User: The target is Peptidase P60 from Hyphomicrobiales: MMDRADPARVIAVARSFLATPYRHQASCPGAGADCLGLVRAVWRDIVGPEPEGFRAYARDWAETLGEERLMDLARRHLLPRSGAAEPGDILLLRWRRGLPASHLVILCGPSVIIHAADPVGVVAVPLGPWKKRIAGVFSFPARSVPRHPS

The starting design is a 91-residue minibinder: MSAEEMARLMKELLKEALENEGKSPKEAIEEAAEKFLEALGIDPSKVEIEVEKDEDGIWQVDVVSEAPEISAEMVMNLLFEAEDQVGVLYQ

Predicted structure:
């Protein structure tokens, strides 16, 4: 049971990455990011060092086709949310029924998302056209002291 | 073609279709996307675009791409970016 990161901080950090160019498999604010890369960059700022699973998924993108690997990654590392999405939440999108959920966006206002949109880059756009594609709602965990992992 | 050039082209094609032809939003989106693909040298028959207004009045764009040059997500992102900018201007 982990606490949620401060939504206002998440939103501020996501907004600071606007205009980052789109780059497949990248997570370099200002220089390039893809949809997971944006979430990874916010994670590094808010939570701390990113889990190896994020980097492994980014390296092996071609092997994620046809499976719910991004949903599994989100469920493993992010906090699933029940109920309506709130600003600061991460929305996992399913592009069409029958396809794996494959896109991540950050809700940054009641009707505004920020995402790394191939090929446009990191932009803020209305939620409306995406609303019926939401396959899962998550939040970033709060920074915490590691338990004795050794 | 750069991402900026692609976004500008889609916006210009959508604006033209809406202003100069008297087309419905569905027809304008479909025409703009077809011309965009042709300008990029992509066979339009390999990219299916379905445009319908949902019960909340929001245009839903569904894309299927069999073209290796462009993904369905790229087409949709470019269309939504263009529609957001152009649609606001046609009030």

Where do they meet?

Expert: The binder's third helix and second strand face a site comprising the target's W95 and R96, the stretch from A117 to P126, and a short helix from G128 to R133. All structures and outcomes here are computed predictions for that interface, not measurements.

User: The binder's E73, in helix 3, lies against the target's W95. Give me a call on E73N: keep, cut, or indifferent?

Expert: Cut; predicted binding worsens. N73 still touches W95 and adds a hydrogen bond, so glutamate's length or charge may matter more than that bond.

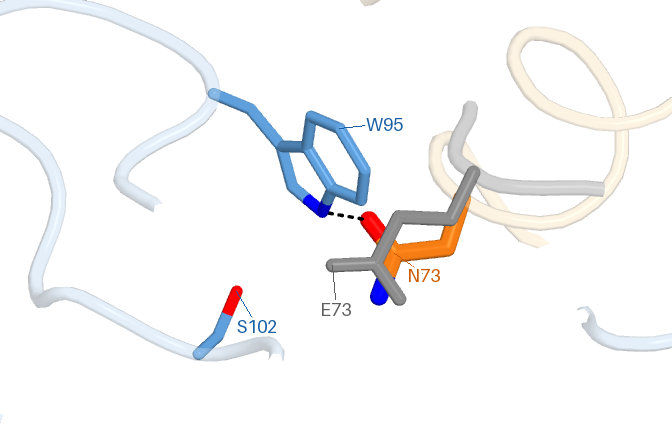
E73N beside the target's W95 and S102, with the old side chain gray, the new one orange and target residues blue. Throughout, dashed lines are the polar contacts of just the one model drawn; the text follows the consensus of the predictions, so the two can differ.

User: A3, in helix 1, touches the target's P119. How does A3V rank against the current lead, still the starting design?

Expert: They look equivalent in the model. Valine also reaches the target's V120, but the binder's M6 leaves P119 and its D62 loses a salt bridge to R133, perhaps cancelling the gain.

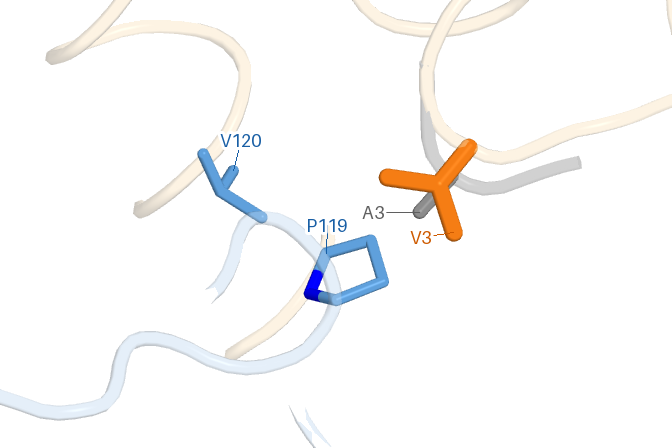
A3V with the target's P119 and V120.

User: In helix 3, A72 has no steady contact, E73 meets the target's W95, and M74 meets D118 and P119. Does A72R/E73I/M74A retain less affinity?

Expert: Yes, far less is predicted. No reliable pose emerges, and the swaps cannot be judged separately.

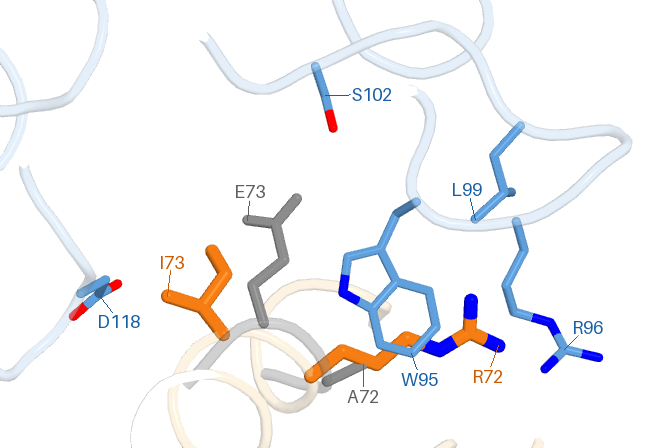
E73I and A72R overlaid on the earlier pose, near the target's W95, R96 and D118.

User: Is E73K alone, at that W95 contact, stronger or weaker?

Expert: Much weaker, by prediction, with no dependable pose. Reversing the charge may be unfavorable near the target's R96, which would fit a preference for glutamate.

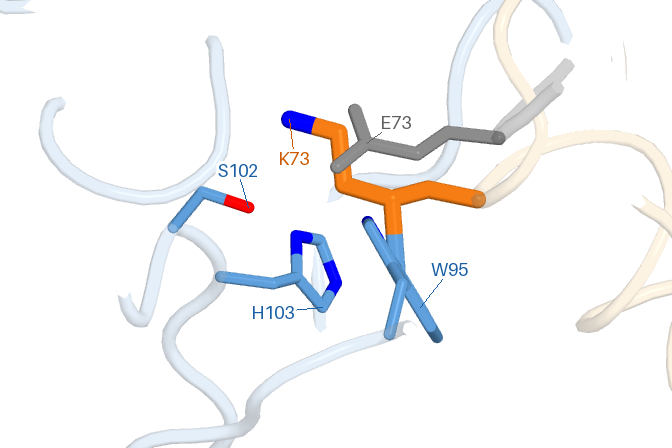
E73K with the target's W95, S102 and H103.

User: The binder's loop residue D56 grazes the target's K132, A72 makes no steady contact, and F80 in helix 3 rests on P129 and W130. Keep or cut D56N/A72S/F80S?

Expert: Cut; modelled binding worsens sharply and the pose becomes uncertain. Losing the ring is a plausible cause, though this mutant does not isolate it.

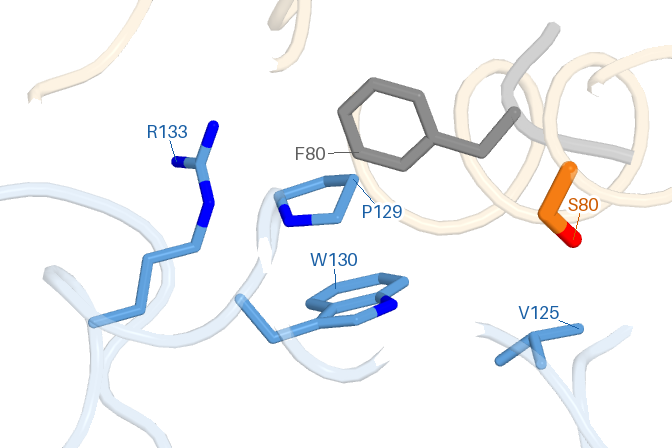
F80S overlaid on the earlier pose, near the target's P129, W130 and R133.

User: F80Y changes that same ring over P129 and W130. Which binds more strongly, mutant or current lead?

Expert: The mutant is predicted to be far stronger and becomes the current lead. Y80 keeps both contacts and hydrogen-bonds to the target's R133. The binder's Q60 also bonds to R133, while I58 reaches P129 and L89 reaches P126. The hydroxyl probably anchors the ring and helps its neighbors settle.

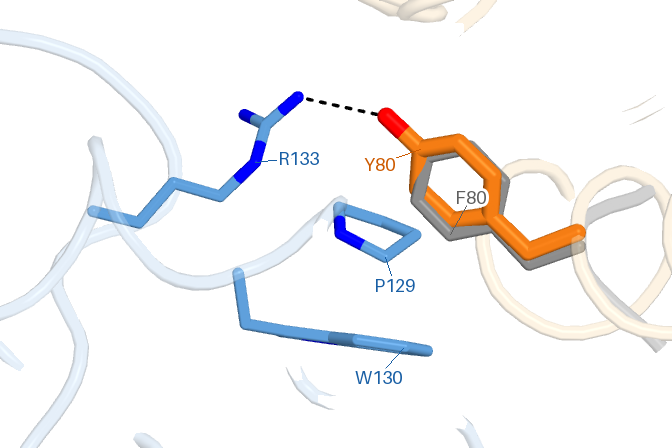
F80Y with the target's P129, W130 and R133.

User: E81, in helix 3, just brushes the target's V120. Does E81R retain less affinity?

Expert: Yes, the computed affinity drops. Arginine only skims V120, V123 and A124, and the Y80–R133 bond and L89–P126 contact disappear. A long, positive side chain seems ill suited to this nonpolar patch.

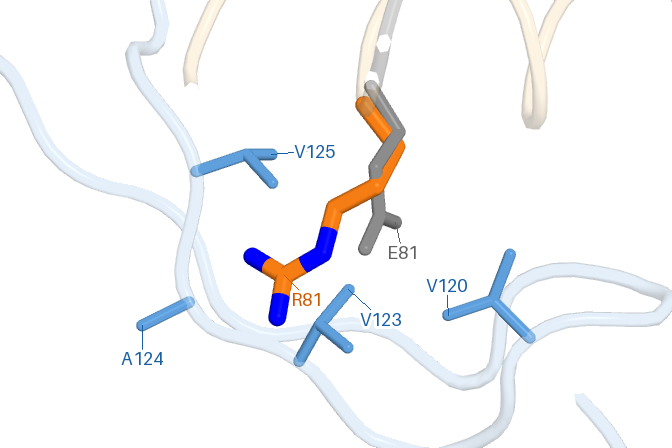
E81R with the target's V120, V123, A124 and V125.

User: D62 in strand 2 pairs with the target's R133. N77 in helix 3 touches A117 and bonds to D118's backbone, while loop residue Y90 grazes P126 and G128. Is D62Y/N77I/Y90S stronger or weaker?

Expert: Far weaker in the prediction, without a trustworthy pose. The new side chains cannot supply the salt bridge or backbone bond, but neither loss is tested alone.

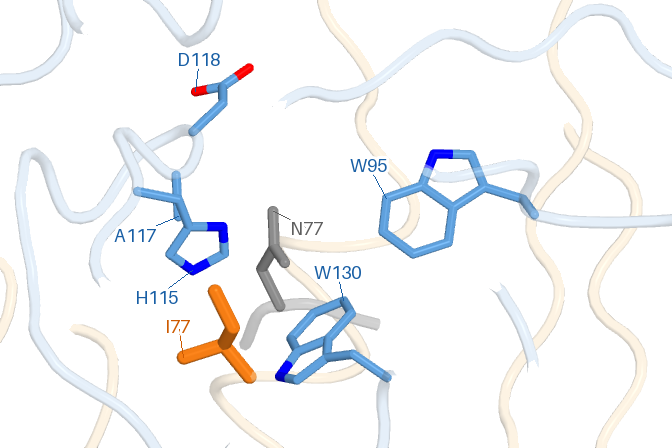
N77I near the target's A117, D118 and W130.

User: D84, in helix 3, lies against the target's P126. Your call on D84N?

Expert: Indifferent; predicted binding is flat. Asparagine keeps the contact, suggesting the charge contributes little.

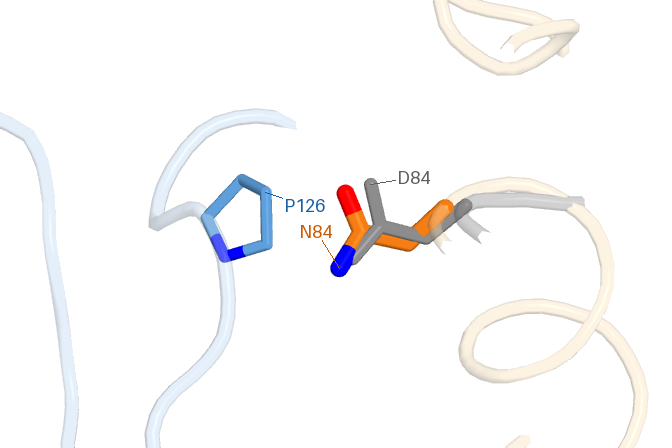
D84N with the target's P126.

User: M74 rests against the target's D118 and P119. How does M74Q rank?

Expert: The two look equivalent in the model, so the current lead stays. Glutamine keeps both contacts and hydrogen-bonds to D118, perhaps only repaying the cost of taking its amide out of water.

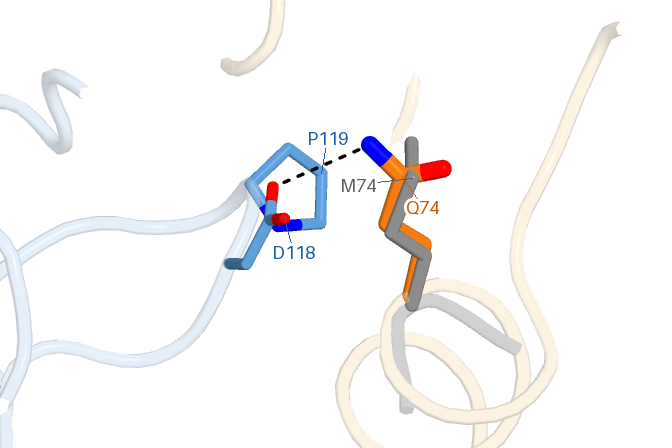
M74Q with the target's D118 and P119.

User: I58 in strand 2 touches the target's G128 and P129, M74 meets D118 and P119, and E81 brushes V120. Does I58V/M74Q/E81Y retain less affinity?

Expert: No, it is predicted to hold more, and all three swaps enter the current lead. V58 keeps its contacts, Q74 bonds to D118, and the binder's N77 nestles against D118. Y81 covers V120 and V123. A ring should suit those valines, and M74Q alone is neutral, but the credit cannot be assigned to one swap.

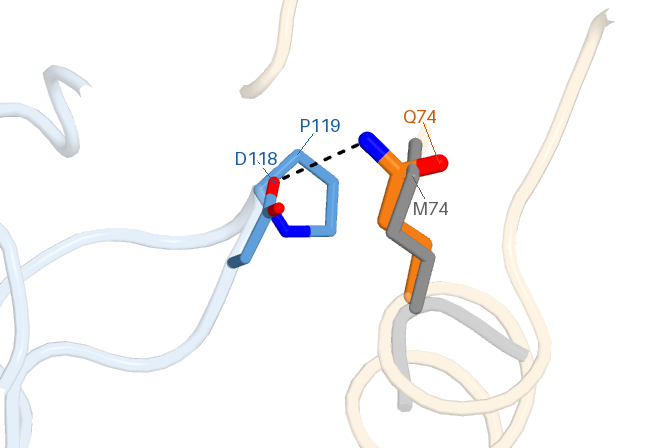
M74Q with the target's D118 and P119.

User: Back to D84, beside the target's P126. Is D84L stronger or weaker?

Expert: Neither; it is modelled as about on par. Leucine also reaches V125, as does the binder's Y81, and Y90 meets P126. The extra contact brings no clear gain, so position 84 seems tolerant.

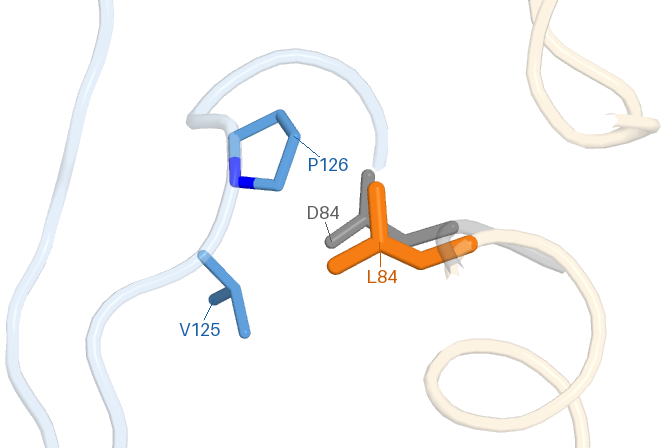
D84L with the target's V125 and P126.

User: In strand 2, Q60 bonds to the target's R133 and P129's backbone, and V61's backbone bonds to R133. Y80 contacts P129, W130 and R133. Keep or cut Q60L/V61T/Y80S?

Expert: Cut; expected binding worsens. T61 preserves the backbone bond, but L60 merely touches P129 and K132, and S80 only W130. The lost hydrogen bonds and ring probably outweigh a new salt bridge from the binder's D62 to R96.

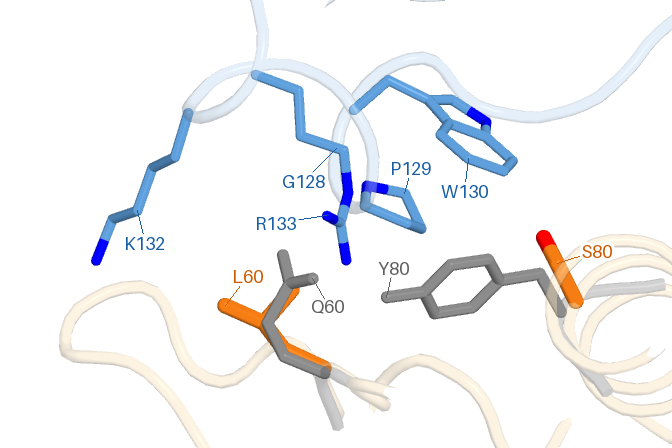
Q60L and Y80S with the target's P129, W130, K132 and R133.

User: Q60, D62 and Y80 all engage the target's R133. How does Q60D/D62Y/Y80F rank?

Expert: The current lead is predicted to bind far more strongly. D60 forms a salt bridge with R133, but Y62 lies against R96 instead, and F80 keeps P129 and W130 without bonding to R133. The binder's V58 and L89 lose contacts too. New salt bridges, including its D54 with K132, apparently cannot replace the original network.

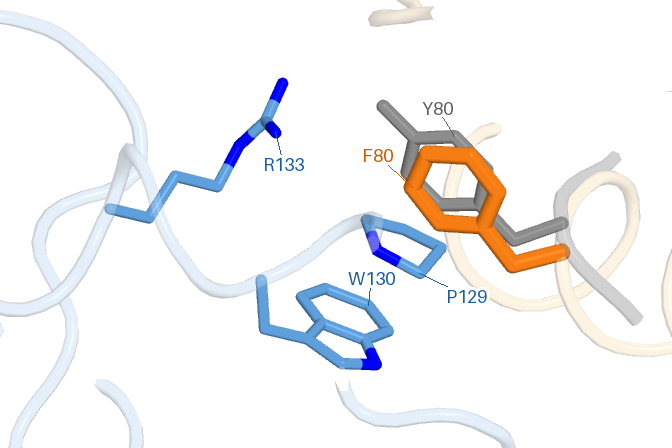
Y80F with the target's P129, W130 and R133.

User: A3 touches the target's P119, N77 meets A117 and bonds to D118's backbone, and D84 touches P126. Does A3E/N77S/D84N retain less affinity?

Expert: No, the modelled affinity is about the same. E3 and N84 keep their proline contacts, though the binder's E73 loses a hydrogen bond it makes to W95 in the current lead. Serine gives up packing but preserves the bond to D118, which may be position 77's main job.

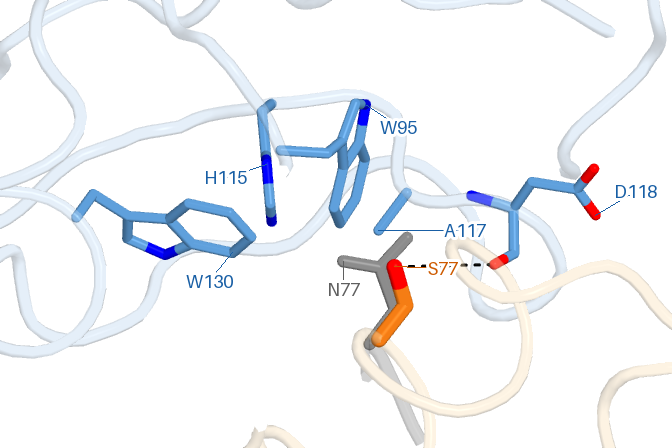
N77S near the target's A117, D118 and W130.

User: V58 touches the target's G128 and P129, V64 in strand 2 grazes R96, and E73 lies against W95 and bonds to it. Is V58A/V64A/E73D stronger or weaker?

Expert: Weaker, according to the prediction. A58 loses steady contact and the binder's N77 loosens against D118, while A64 and D73 keep their predecessors' contacts. Shorter side chains probably fill the interface less well, though their shares are unclear.

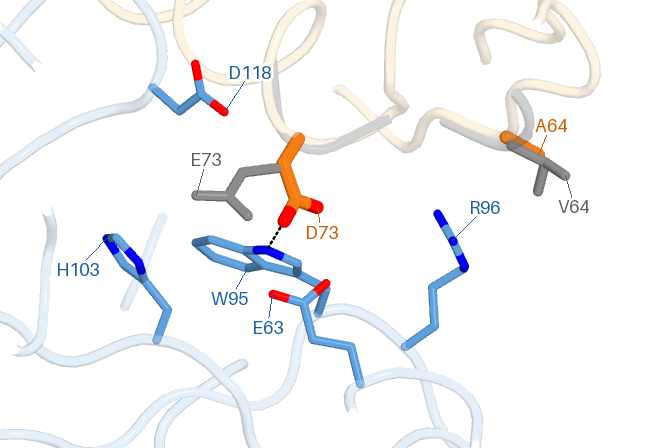
E73D and V64A near the target's W95, R96 and H103.

User: A3 touches the target's P119, D62 pairs with R133, and Y80 contacts P129, W130 and R133. Your call on A3I/D62I/Y80L?

Expert: Cut; computed binding worsens greatly. I3 and L80 retain the nonpolar contacts, but L80 cannot bond to R133 and I62 hardly reaches it. The binder's M6 leaves P119, and V58 and Q60's backbone bond both slip from P129. Removing R133's polar partners is a likely, though unisolated, cause.

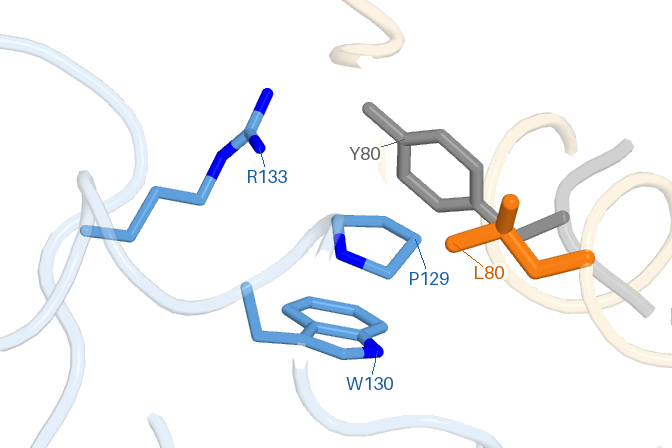
Y80L with the target's P129, W130 and R133.

User: A7, in helix 1, has no steady target contact. How does A7T rank?

Expert: The mutant appears stronger in the model and becomes the current lead. T7 only brushes the target's V120, while the binder's Y81 now reaches V125. The effect may be indirect, with threonine helping seat that ring.

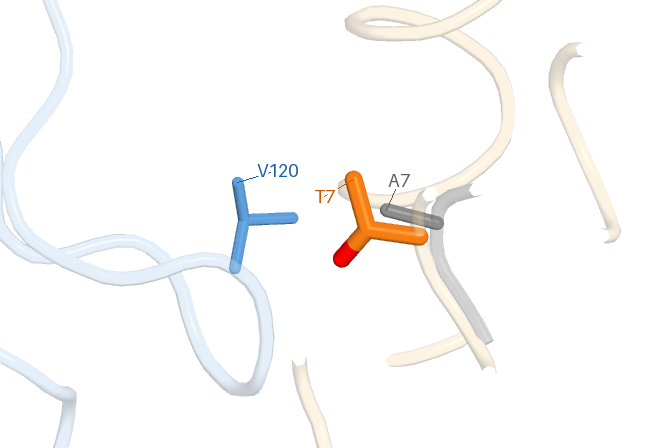
A7T with the target's V120.

User: Which design is best overall?

Expert: That one, carrying A7T, I58V, M74Q, F80Y and E81Y. It has a confidently modelled interface and is predicted to bind far better than the start.

Its sequence is: MSAEEMTRLMKELLKEALENEGKSPKEAIEEAAEKFLEALGIDPSKVEIEVEKDEDGVWQVDVVSEAPEISAEQVMNLLYYAEDQVGVLYQ

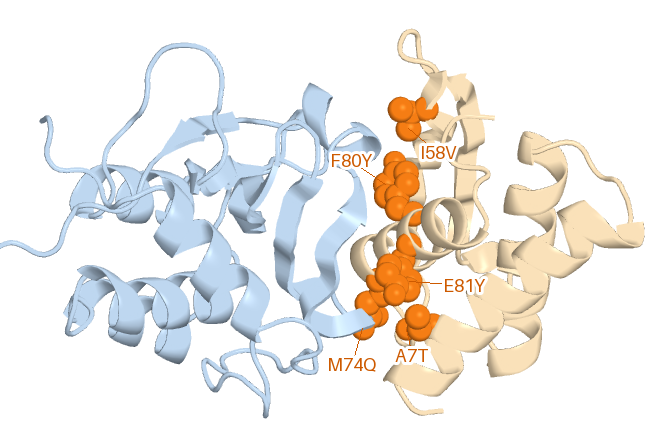
The final complex, with the target pale blue, the binder pale orange and side chains that differ from the start as orange spheres.

User: What does this target want from a binder?

Expert: The predictions favor tyrosine at binder position 80, with its ring on the target's P129 and W130 and its hydroxyl bonded to R133. Q60, D62 and the backbone of residue 61 complete that polar network. They also favor glutamate at 73 beside W95 and threonine at 7 near V120.

Mutants with several swaps suggest, less firmly, a hydrogen-bonding side chain at 77 for D118's backbone, a branched nonpolar one at 58 against P129, and tyrosine at 81 over V120, V123 and V125. Positions 3 and 84 look tolerant, and 74 accepts methionine or glutamine.

The predictions disfavor lysine or asparagine at 73, arginine at 81, and combinations that strip R133 of its polar partners or remove the ring at 80.